Designing an antibody against ribosomal protein uS8

The target is small ribosomal subunit protein uS8 from Halothermothrix orenii: MNITDPIADMLTRIRNANDTNKDVVNIPASNMKISIARILKEEGYIKDYKVIEKKPQNALRIYLKYSKNGEKVISGLKRISKPGLRVYVKKDEVPKVLGGLGIAVLSTSRGILTDKQARQEGIGGEVLCYVW

The starting antibody Fv, numbered sequentially along each chain: VH: EVQLVQSGAEVKKPGSSVKVSCKASGGTERKSLTSWVRQAPGQGLEWMGGIVSGEGTINYAQKFQGRVTITADESTSTAYMELSSLRSEDTAVYYCARLSRLGGQSEIWGQGTLVTVSS VL: NFMLTQPHSVSESPGKTVTISCTRSSGDIDDTLVYWYQQRPGSAPTTVIYRNDNRASGVPDRFSGSIDSSSNSASLTISGLKTEDEADYYCQSLELLSTGTVFGGGTKLTVL

Predicted complex (target, then binder):
Amino acid sequence: MNITDPIADMLTRIRNANDTNKDVVNIPASNMKISIARILKEEGYIKDYKVIEKKPQNALRIYLKYSKNGEKVISGLKRISKPGLRVYVKKDEVPKVLGGLGIAVLSTSRGILTDKQARQEGIGGEVLCYVW
Amino acid sequence: EVQLVQSGAEVKKPGSSVKVSCKASGGTERKSLTSWVRQAPGQGLEWMGGIVSGEGTINYAQKFQGRVTITADESTSTAYMELSSLRSEDTAVYYCARLSRLGGQSEIWGQGTLVTVSS
Amino acid sequence: NFMLTQPHSVSESPGKTVTISCTRSSGDIDDTLVYWYQQRPGSAPTTVIYRNDNRASGVPDRFSGSIDSSSNSASLTISGLKTEDEADYYCQSLELLSTGTVFGGGTKLTVL
């Protein structure tokens, strides 16, 4: 079956695994998804990620993070730019999620960045998702 | 284990200003939103505004825009709220509250600061 | 801007269950985070529920929060009511994109 929006699929798999208190979720790998996982780790939303060699397509393994009380660290995920309705922002339109308490993930000319990183670089891009 | 400790009660005259402090005991190690909320006698909670650590983003309730100034000093883990042009209806208990990015034990309130405005 | 509407008061007997609603007037509640606070007379508020449905530390598991997308509302449910639960309860909806927030008007819970 073809996946029309691979990023939306990734976000849905993470959400479902979190909602069922799973420790790990496996996702078909891509450079874009690996870059999103890197940001999630750097921002403290996931414990870790690894790329597992596998044919015909590598797997992206994401280690989910829970607080000391067993609560999901990721409160929400929202797909913003979609096939058929892309969302782009200029450098001065880069959104803040919860006033900066969350993040936006952007695809830019300098790679996959957070909203904070994009503002620091003075560039805009395609808004992939919000995480909070 | 984090506590928010606010400055003491104040009595002010109309037309003056008040600055209330809110210090996090035990430090502030995570990105958080510090909100200022007031409660007039017998009334509900009223959000005044807030500031996000690290980002420095400040949001004010429209009602207080132009009269309230919210700042933070990250080196001392202290947030401040200053309300100017005080009127008798500004008599209230002023609270700070902290919401953490990652949730859990960091959703806490200060003890409140009574500000009385009278002539 | 939007409003959060709560019932002014609710009452119920010890051991029973009460639900306090918090209805958002405009905008999608699913694009917010909902918090619930308890306030006893003469005391500062304390957080009961954070981020929709998470209990704050020390809060009994008889307290729960939920979201109903179809009615654009949040609920605080208290089962096994105890007299110590008598207090004012406030909801707050923290908007996803950097804008202001408001509290609900508050609900006085009487346990009798």
């Amino acid at each position: 079956m073809n996946i029309t929006d691979p990023i939306a699929d990734m976000l849905t798999r993470i959400r479902n695994a979190n909602d069922t208190n799973k420790d790990v979720v496996n996702i078909p790998a891509s450079n874009m998804k690996i870059s999103i996982a890197r940001i999630l780790k750097e921002e403290g939303y996931i414990k870790d990620y690894k790329v597992i060699e596998k044919k015909p397509q590598n797997a992206l393994r994401i280690y989910l993070k829970y607080s000391k009380n067993g609560e999901k660290v990721i409160s929400g995920l929202k797909r913003i730019s979609k096939p058929g309705l892309r969302v782009y922002v200029k450098k001065d339109e880069v959104p803040k999620v919860l006033g900066g308490l969350g993040i936006a993930v952007l695809s830019t000319s300098r790679g996959i960045l957070t909203d904070k990183q994009a503002r620091q670089e003075g560039i805009g891009g395609e808004v992939l998702c919000y995480v909070w | 284990e984090v506590q928010l400790v606010q400055s003491g009660a104040e009595v002010k005259k109309p037309g003056s200003s008040v600055k209330v402090s809110c210090k996090a005991s035990g430090g502030t190690e995570r990105k958080s939103l510090t909100s200022w909320v007031r409660q007039a006698p017998g009334q509900g909670l009223e959000w005044m505004g807030g500031i996000v650590s690290g980002e420095g983003t400040i949001n004010y309730a429209q009602k207080f825009q132009g009269r309230v100034t919210i700042t933070a000093d990250e080196s001392t883990s202290t947030a401040y709220m200053e309300l100017s042009s005080l009127r008798s209806e500004d008599t209230a208990v002023y609270y700070c509250a902290r919401l953490s990015r990652l949730g859990g034990q960091s959703e806490i309130w200060g003890q409140g600061t009574l500000v009385t405005v009278s002539s | 801007n939007f409003m959060l509407t709560q019932p002014h008061s609710v009452s119920e007997s010890p051991g029973k269950t009460v639900t306090i609603s918090c209805t958002r007037s405009s905008g999608d509640i699913d694009d917010t985070l909902v918090y619930w606070y308890q306030q006893r007379p003469g005391s500062a508020p304390t957080t009961v529920i954070y981020r929709n449905d998470n209990r704050a530390s020390g809060v009994p598991d008889r307290f729960s929060g939920s979201i109903d997308s179809s009615s654009n509302s949040a609920s605080l449910t208290i089962s096994g009511l105890k007299t110590e639960d008598e207090a004012d309860y406030y909801c707050q909806s923290l908007e996803l994109l950097s804008t202001g927030t408001v509290f609900g008007g508050g609900t006085k819970l009487t346990v009798l």

Every structure and outcome here reflects a computed view of the interface rather than a laboratory measurement.

1. Problem: What comes of heavy-chain arginine in place of Lys31, phenylalanine in place of Leu99 and threonine in place of Gly104? Solution: Predicted affinity rises, and this becomes the working design. Arg31 adds hydrogen bonds to the target's Gly100 and Gly102 backbone, while Thr104 rests against target Ser67 and Val73. Phe99, like leucine, only grazes the target. No single edit can take the credit.

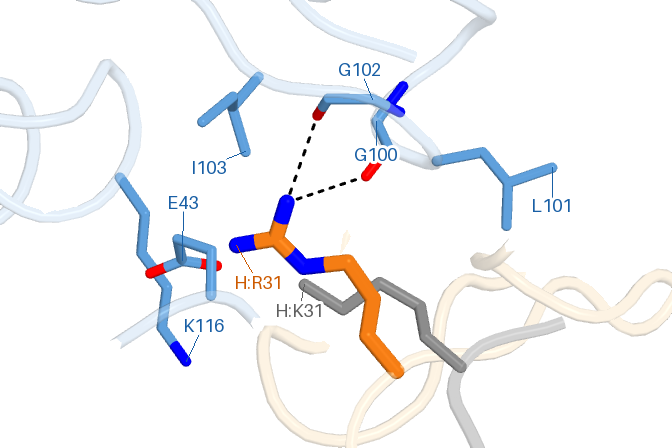
Arginine (orange) in place of heavy-chain Lys31 (gray), with target Gly100, Leu101 and Gly102 (blue). Only one of the repeated predictions is pictured each time, with dashes for its possible hydrogen bonds; the text follows the consensus of the predictions, so the two can differ.

2. Problem: What about heavy-chain tyrosine in place of Arg31, serine in place of Thr57 and glycine in place of Ser106? Solution: Predicted affinity falls, so the edits are dropped. Tyr31 trades arginine's hydrogen bonds for one to the target's Glu42 backbone, possibly a poor exchange here. Ser57 still touches target Lys96, and position 106 makes no lasting contact.

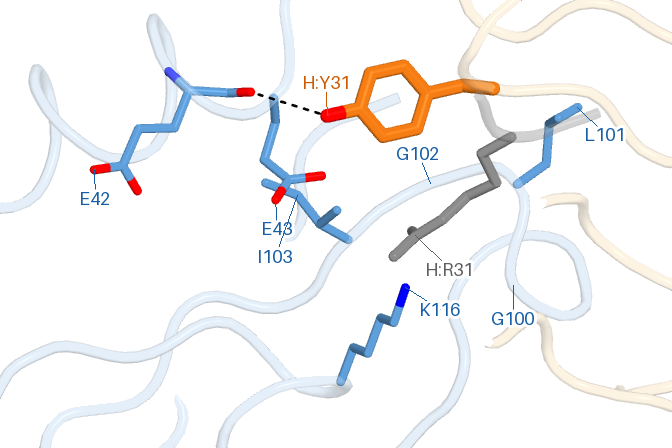
Tyrosine in place of heavy-chain Arg31, with target Glu42, Glu43 and Gly100.

3. Problem: How does methionine in place of heavy-chain Arg101 fare? Solution: Predicted affinity falls, and arginine stays. Methionine lies against target Leu101 and Trp132 but loses the salt bridge to Glu43 and hydrogen bonds to Glu43 and Tyr45. Nonpolar contact seems a poor substitute for that charge pairing.

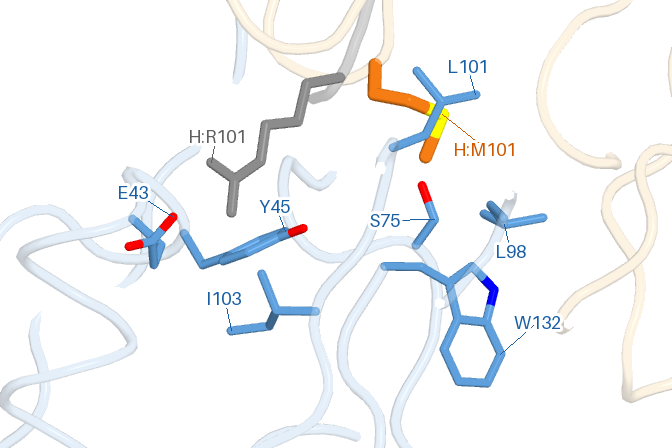
Methionine in place of heavy-chain Arg101, with target Glu43, Tyr45 and Trp132.

4. Problem: What follows from heavy-chain glutamine in place of Glu55 and isoleucine in place of Arg101, plus light-chain phenylalanine in place of Glu95? Solution: The working design stands, as predicted affinity falls. The heavy-chain edits remove salt bridges to target Arg119 and Glu43, while Phe95 merely brushes target Leu98. Round 3 suggests that losing Arg101 contributes.

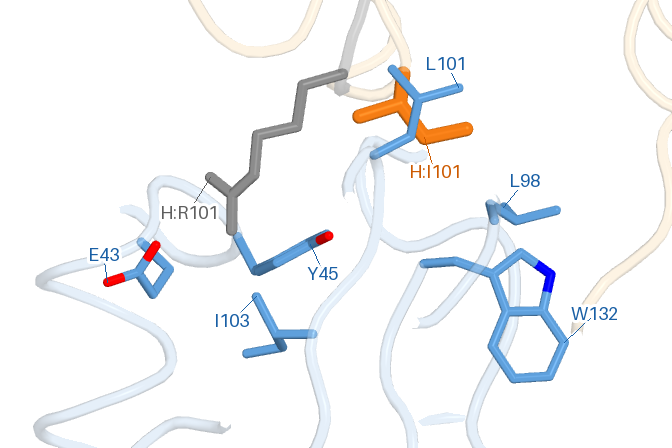
Isoleucine in place of heavy-chain Arg101, with target Glu43, Leu98 and Leu101.

5. Problem: What happens with heavy-chain asparagine in place of Leu102 and light-chain isoleucine in place of both Leu94 and Leu97? Solution: Predicted affinity falls, and none is kept. Ile97 adds contact with target Pro95 and Val97, and Ile94 remains marginal. Polar Asn102 keeps target Val73 but loses Tyr45, which may outweigh the gain.

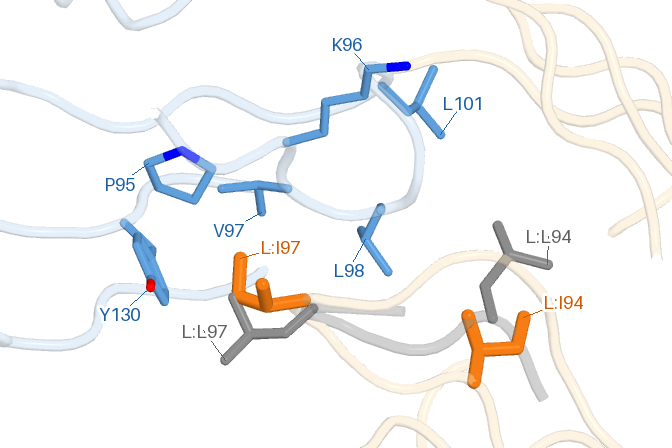
Isoleucines in place of light-chain Leu94 and Leu97, with target Pro95, Leu98 and Tyr130.

6. Problem: What does isoleucine in place of light-chain Leu96 do? Solution: Predicted affinity rises slightly, and the edit is kept. Isoleucine preserves the backbone hydrogen bond with target Leu98 and contact with Trp132, but gives up Val97 and Tyr130. These contacts do not explain the gain.

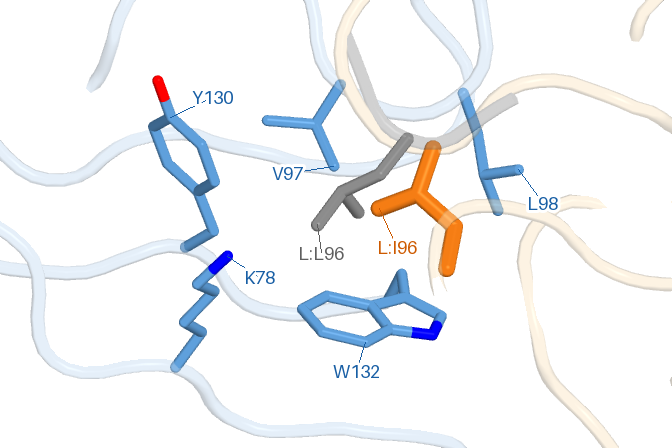
Isoleucine in place of light-chain Leu96, with target Leu98 and Trp132.

7. Problem: How about phenylalanine in place of light-chain Leu94? Solution: Predicted affinity holds about level, so leucine stays. The ring reaches target Leu101 as well as Leu98, but heavy-chain Gly103 loses its backbone hydrogen bond with target Val73. The changes may cancel.

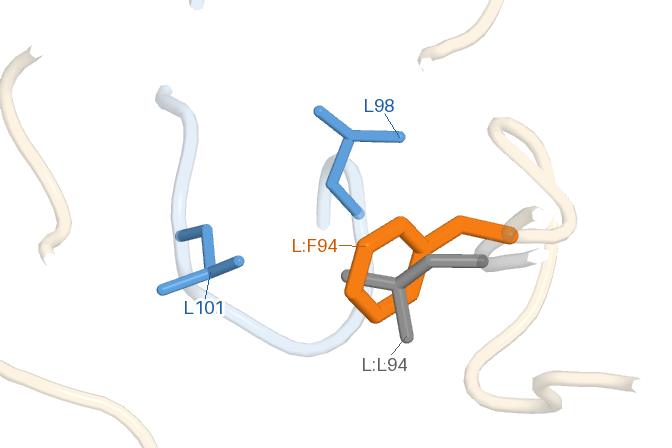
Phenylalanine in place of light-chain Leu94, with target Leu98 and Leu101.

8. Problem: What comes of heavy-chain tryptophan in place of Gly103 and light-chain alanine in place of Glu95? Solution: Predicted affinity falls sharply, and both are discarded. Trp103 reaches target Ser67, Lys68 and Asn69 but forfeits the backbone hydrogen bond with Val73. Position 95 hardly meets the target either way, so the bulky ring displacing its loop is a plausible, unproven cause.

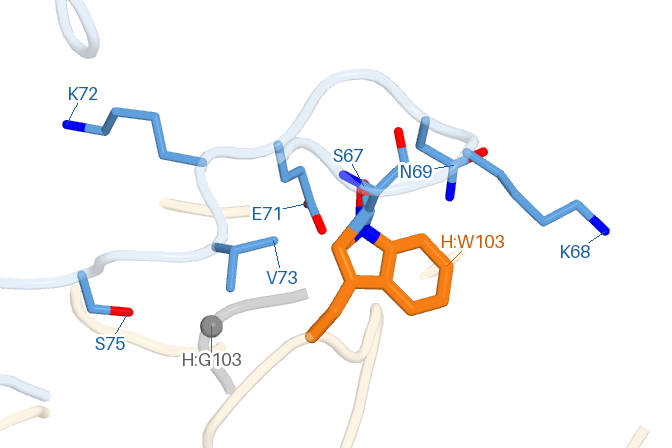
Tryptophan in place of heavy-chain Gly103, with target Ser67, Asn69 and Val73.

9. Problem: How does methionine in place of light-chain Ile96 fare? Solution: Isoleucine stays, because predicted affinity falls. Methionine retains the old contacts and adds packing against target Val97 and Leu98, so its own contacts offer no explanation. Its flexible side chain may cost more to hold still.

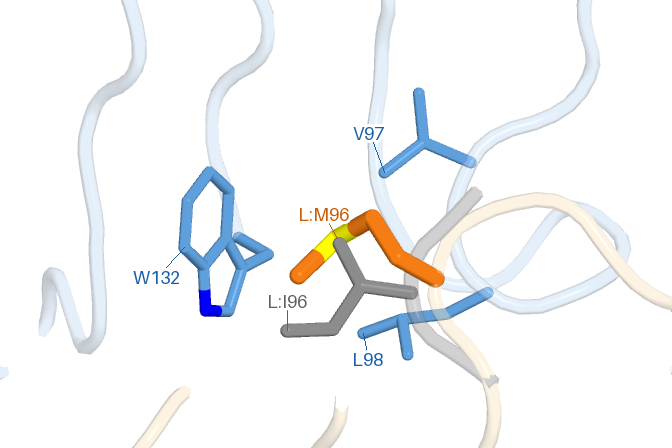
Methionine in place of light-chain Ile96, with target Val97, Leu98 and Trp132.

10. Problem: What about heavy-chain tyrosine in place of Leu102 and serine in place of Thr104? Solution: Predicted affinity rises, and both join the working design. Tyr102 keeps target Tyr45 and Val73, spreads onto Glu43 and Gly44, and hydrogen-bonds to the Glu43 backbone. Ser104 gains a backbone hydrogen bond with target Lys72. A hydroxyl-bearing ring seems suited to this partly polar patch, though either edit could be responsible.

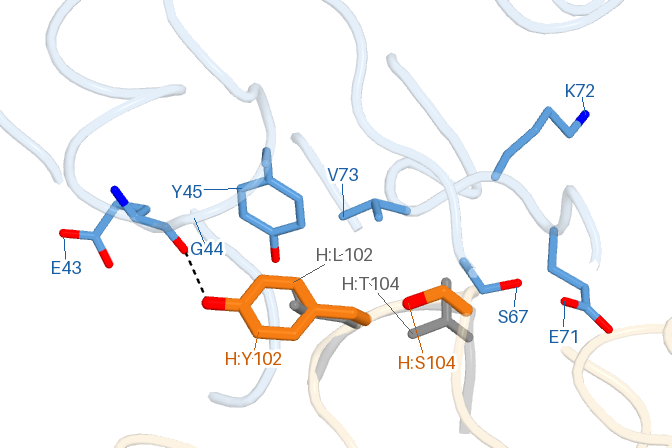
Tyrosine and serine in place of heavy-chain Leu102 and Thr104, with target Glu43, Tyr45 and Lys72.

11. Problem: What follows from heavy-chain histidine in place of Glu55 and tyrosine in place of Phe99, plus light-chain tyrosine in place of Asn54? Solution: Predicted affinity falls, leaving the working design unchanged. Both tyrosines repeat their predecessors' contacts. His55 still touches target Lys116 but loses the salt bridge to Arg119, one possible cost.

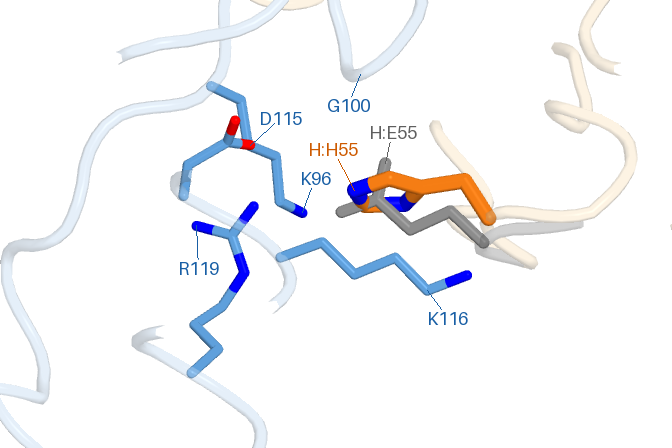
Histidine in place of heavy-chain Glu55, with target Lys116 and Arg119.

12. Problem: What happens with heavy-chain serine in place of Gly54, glycine in place of Ser100 and glutamate in place of Gln105? Solution: Predicted affinity rises slightly, and all three are carried forward. None makes a firm contact, and position 54 loses its backbone hydrogen bond to target Lys116. The benefit may be indirect, since heavy-chain Arg31 gains a salt bridge to target Glu43 and heavy-chain Glu55 a hydrogen bond to target Lys96.

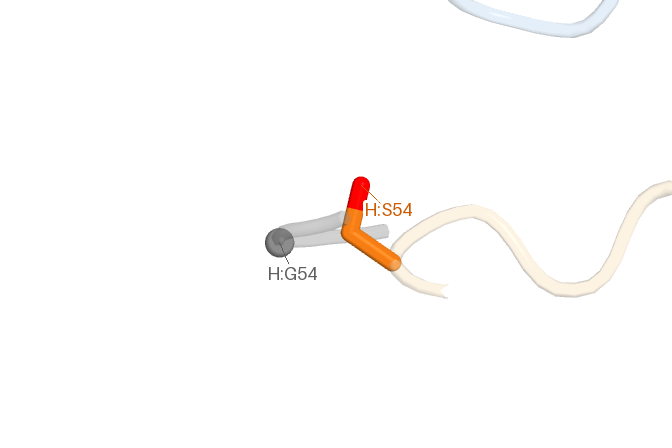
Serine in place of heavy-chain Gly54, with no target residue near enough to draw.

13. Problem: How about heavy-chain isoleucine in place of Thr34, serine in place of Glu55 and alanine in place of Gly103? Solution: Predicted affinity falls, and the set is dropped. Ala103 keeps the backbone bond with target Val73, Ser55 loses a salt bridge to target Lys116, and position 34 makes no stable contact. Heavy-chain Thr57 also loses its hydrogen bonds, leaving the cause uncertain.

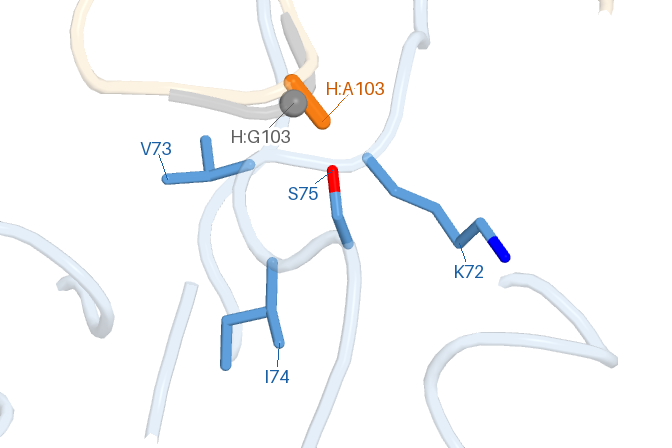
Alanine in place of heavy-chain Gly103, with target Val73 and Ser75.

14. Problem: What comes of heavy-chain serine in place of Glu55, with light-chain serine in place of Asp28 and phenylalanine in place of Gly100? Solution: Predicted affinity scarcely moves, and nothing is kept. Ser55 exchanges glutamate's contacts for a hydrogen bond to the target's Gly99 backbone, while neither light-chain position engages the target. The salt bridge at 55 therefore looks dispensable here.

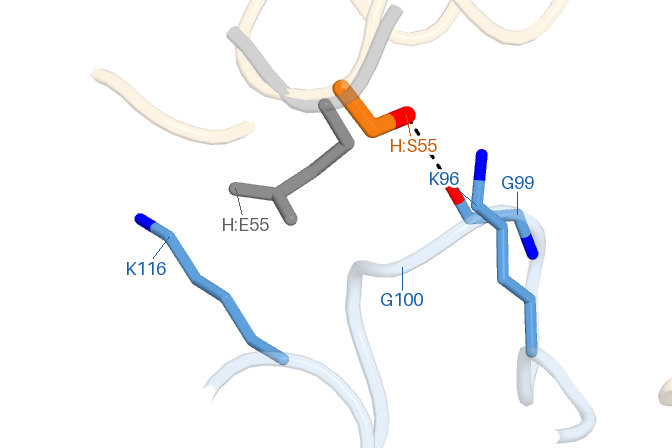
Serine in place of heavy-chain Glu55, with target Lys96, Gly99 and Lys116.

15. Problem: What does tyrosine in place of heavy-chain Ser32 do? Solution: Predicted affinity falls, so serine remains. Both only skim target Leu101, but heavy-chain Glu55 loses its hold on target Lys96, Gly100 and Lys116. The larger ring may disturb the neighbouring loop.

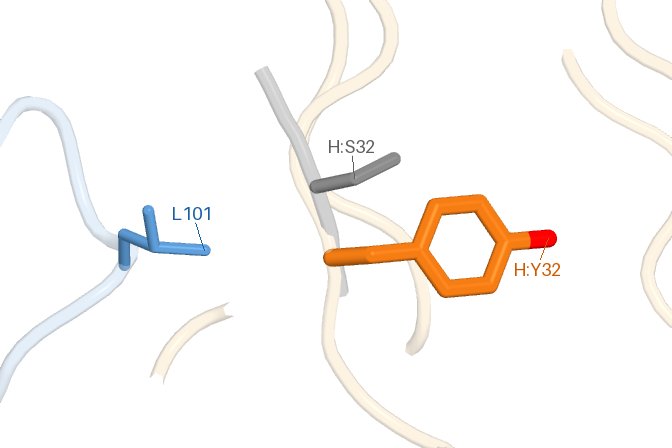
Tyrosine in place of heavy-chain Ser32, with target Leu101.

16. Problem: How does lysine in place of heavy-chain Arg101 fare? Solution: Predicted affinity is essentially unchanged, and arginine is retained. Lysine reproduces the salt bridge to target Glu43 and the hydrogen bond to the target's Leu101 backbone. Together with rounds 3 and 4, this suggests that positive charge is what matters.

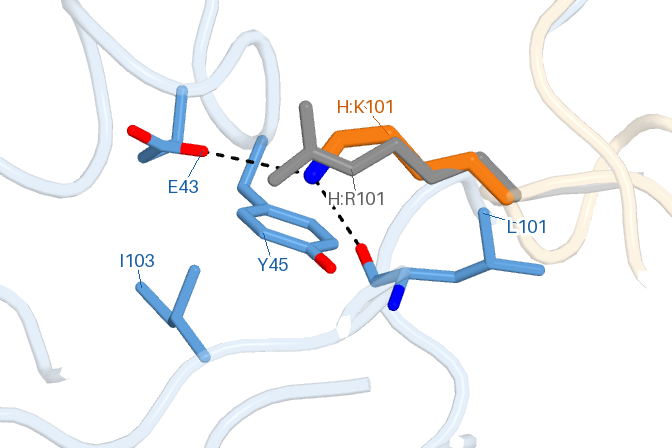
Lysine in place of heavy-chain Arg101, with target Glu43 and Leu101.

17. Problem: What about heavy-chain tyrosine in place of Arg31 and serine in place of Thr57, plus light-chain leucine in place of Ile96? Solution: With predicted affinity about level, the working design stands. Tyr31 loses the bonds to target Glu43 and Gly100, Ser57 keeps target Lys96 but loses Gly99, and Leu96 adds target Val97. Arginine at 31 thus appears replaceable in this setting.

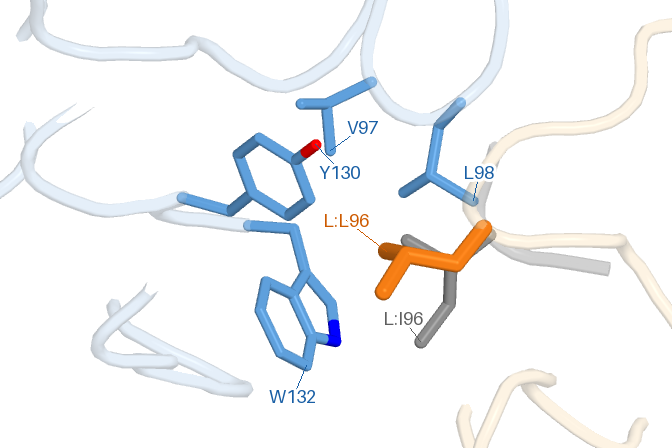
Leucine in place of light-chain Ile96, with target Val97, Leu98 and Trp132.

The best design is that of round 12, with predicted affinity far above the start: VH: EVQLVQSGAEVKKPGSSVKVSCKASGGTERRSLTSWVRQAPGQGLEWMGGIVSSEGTINYAQKFQGRVTITADESTSTAYMELSSLRSEDTAVYYCARFGRYGSESEIWGQGTLVTVSS VL: NFMLTQPHSVSESPGKTVTISCTRSSGDIDDTLVYWYQQRPGSAPTTVIYRNDNRASGVPDRFSGSIDSSSNSASLTISGLKTEDEADYYCQSLEILSTGTVFGGGTKLTVL

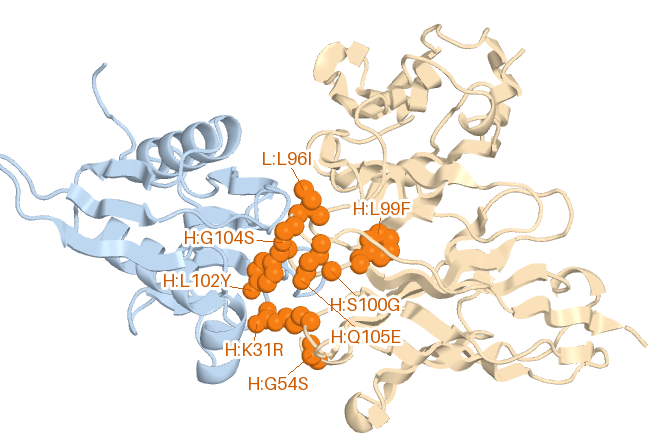
The final complex, with the target pale blue, the binder pale orange and side chains that differ from the start as orange spheres.

The predictions favor a heavy-chain loop at 101–104 that combines charge, packing and backbone pairing. Position 101 wants arginine or lysine facing target Glu43. Tyrosine at 102, covering target Tyr45 and Val73, does well together with serine at 104, whose backbone pairs with target Lys72. Glycine at 103 pairs with target Val73. Heavy-chain Arg31, Glu55 and Thr57 supply further polar contacts, though each can be replaced in some combinations.

On the light chain, the predictions favor nonpolar side chains at 33, 94, 96 and 97 against target Leu98, Tyr130 and Trp132, with isoleucine narrowly preferred at 96. Light-chain Asp31 and Arg51 add polar links to target Lys78 and Ser75.

The predictions discourage nonpolar residues at heavy-chain 101, tyrosine at heavy-chain 32, methionine at light-chain 96 and, less certainly, anything larger than glycine at heavy-chain 103. Extra contact alone does not reliably raise predicted affinity.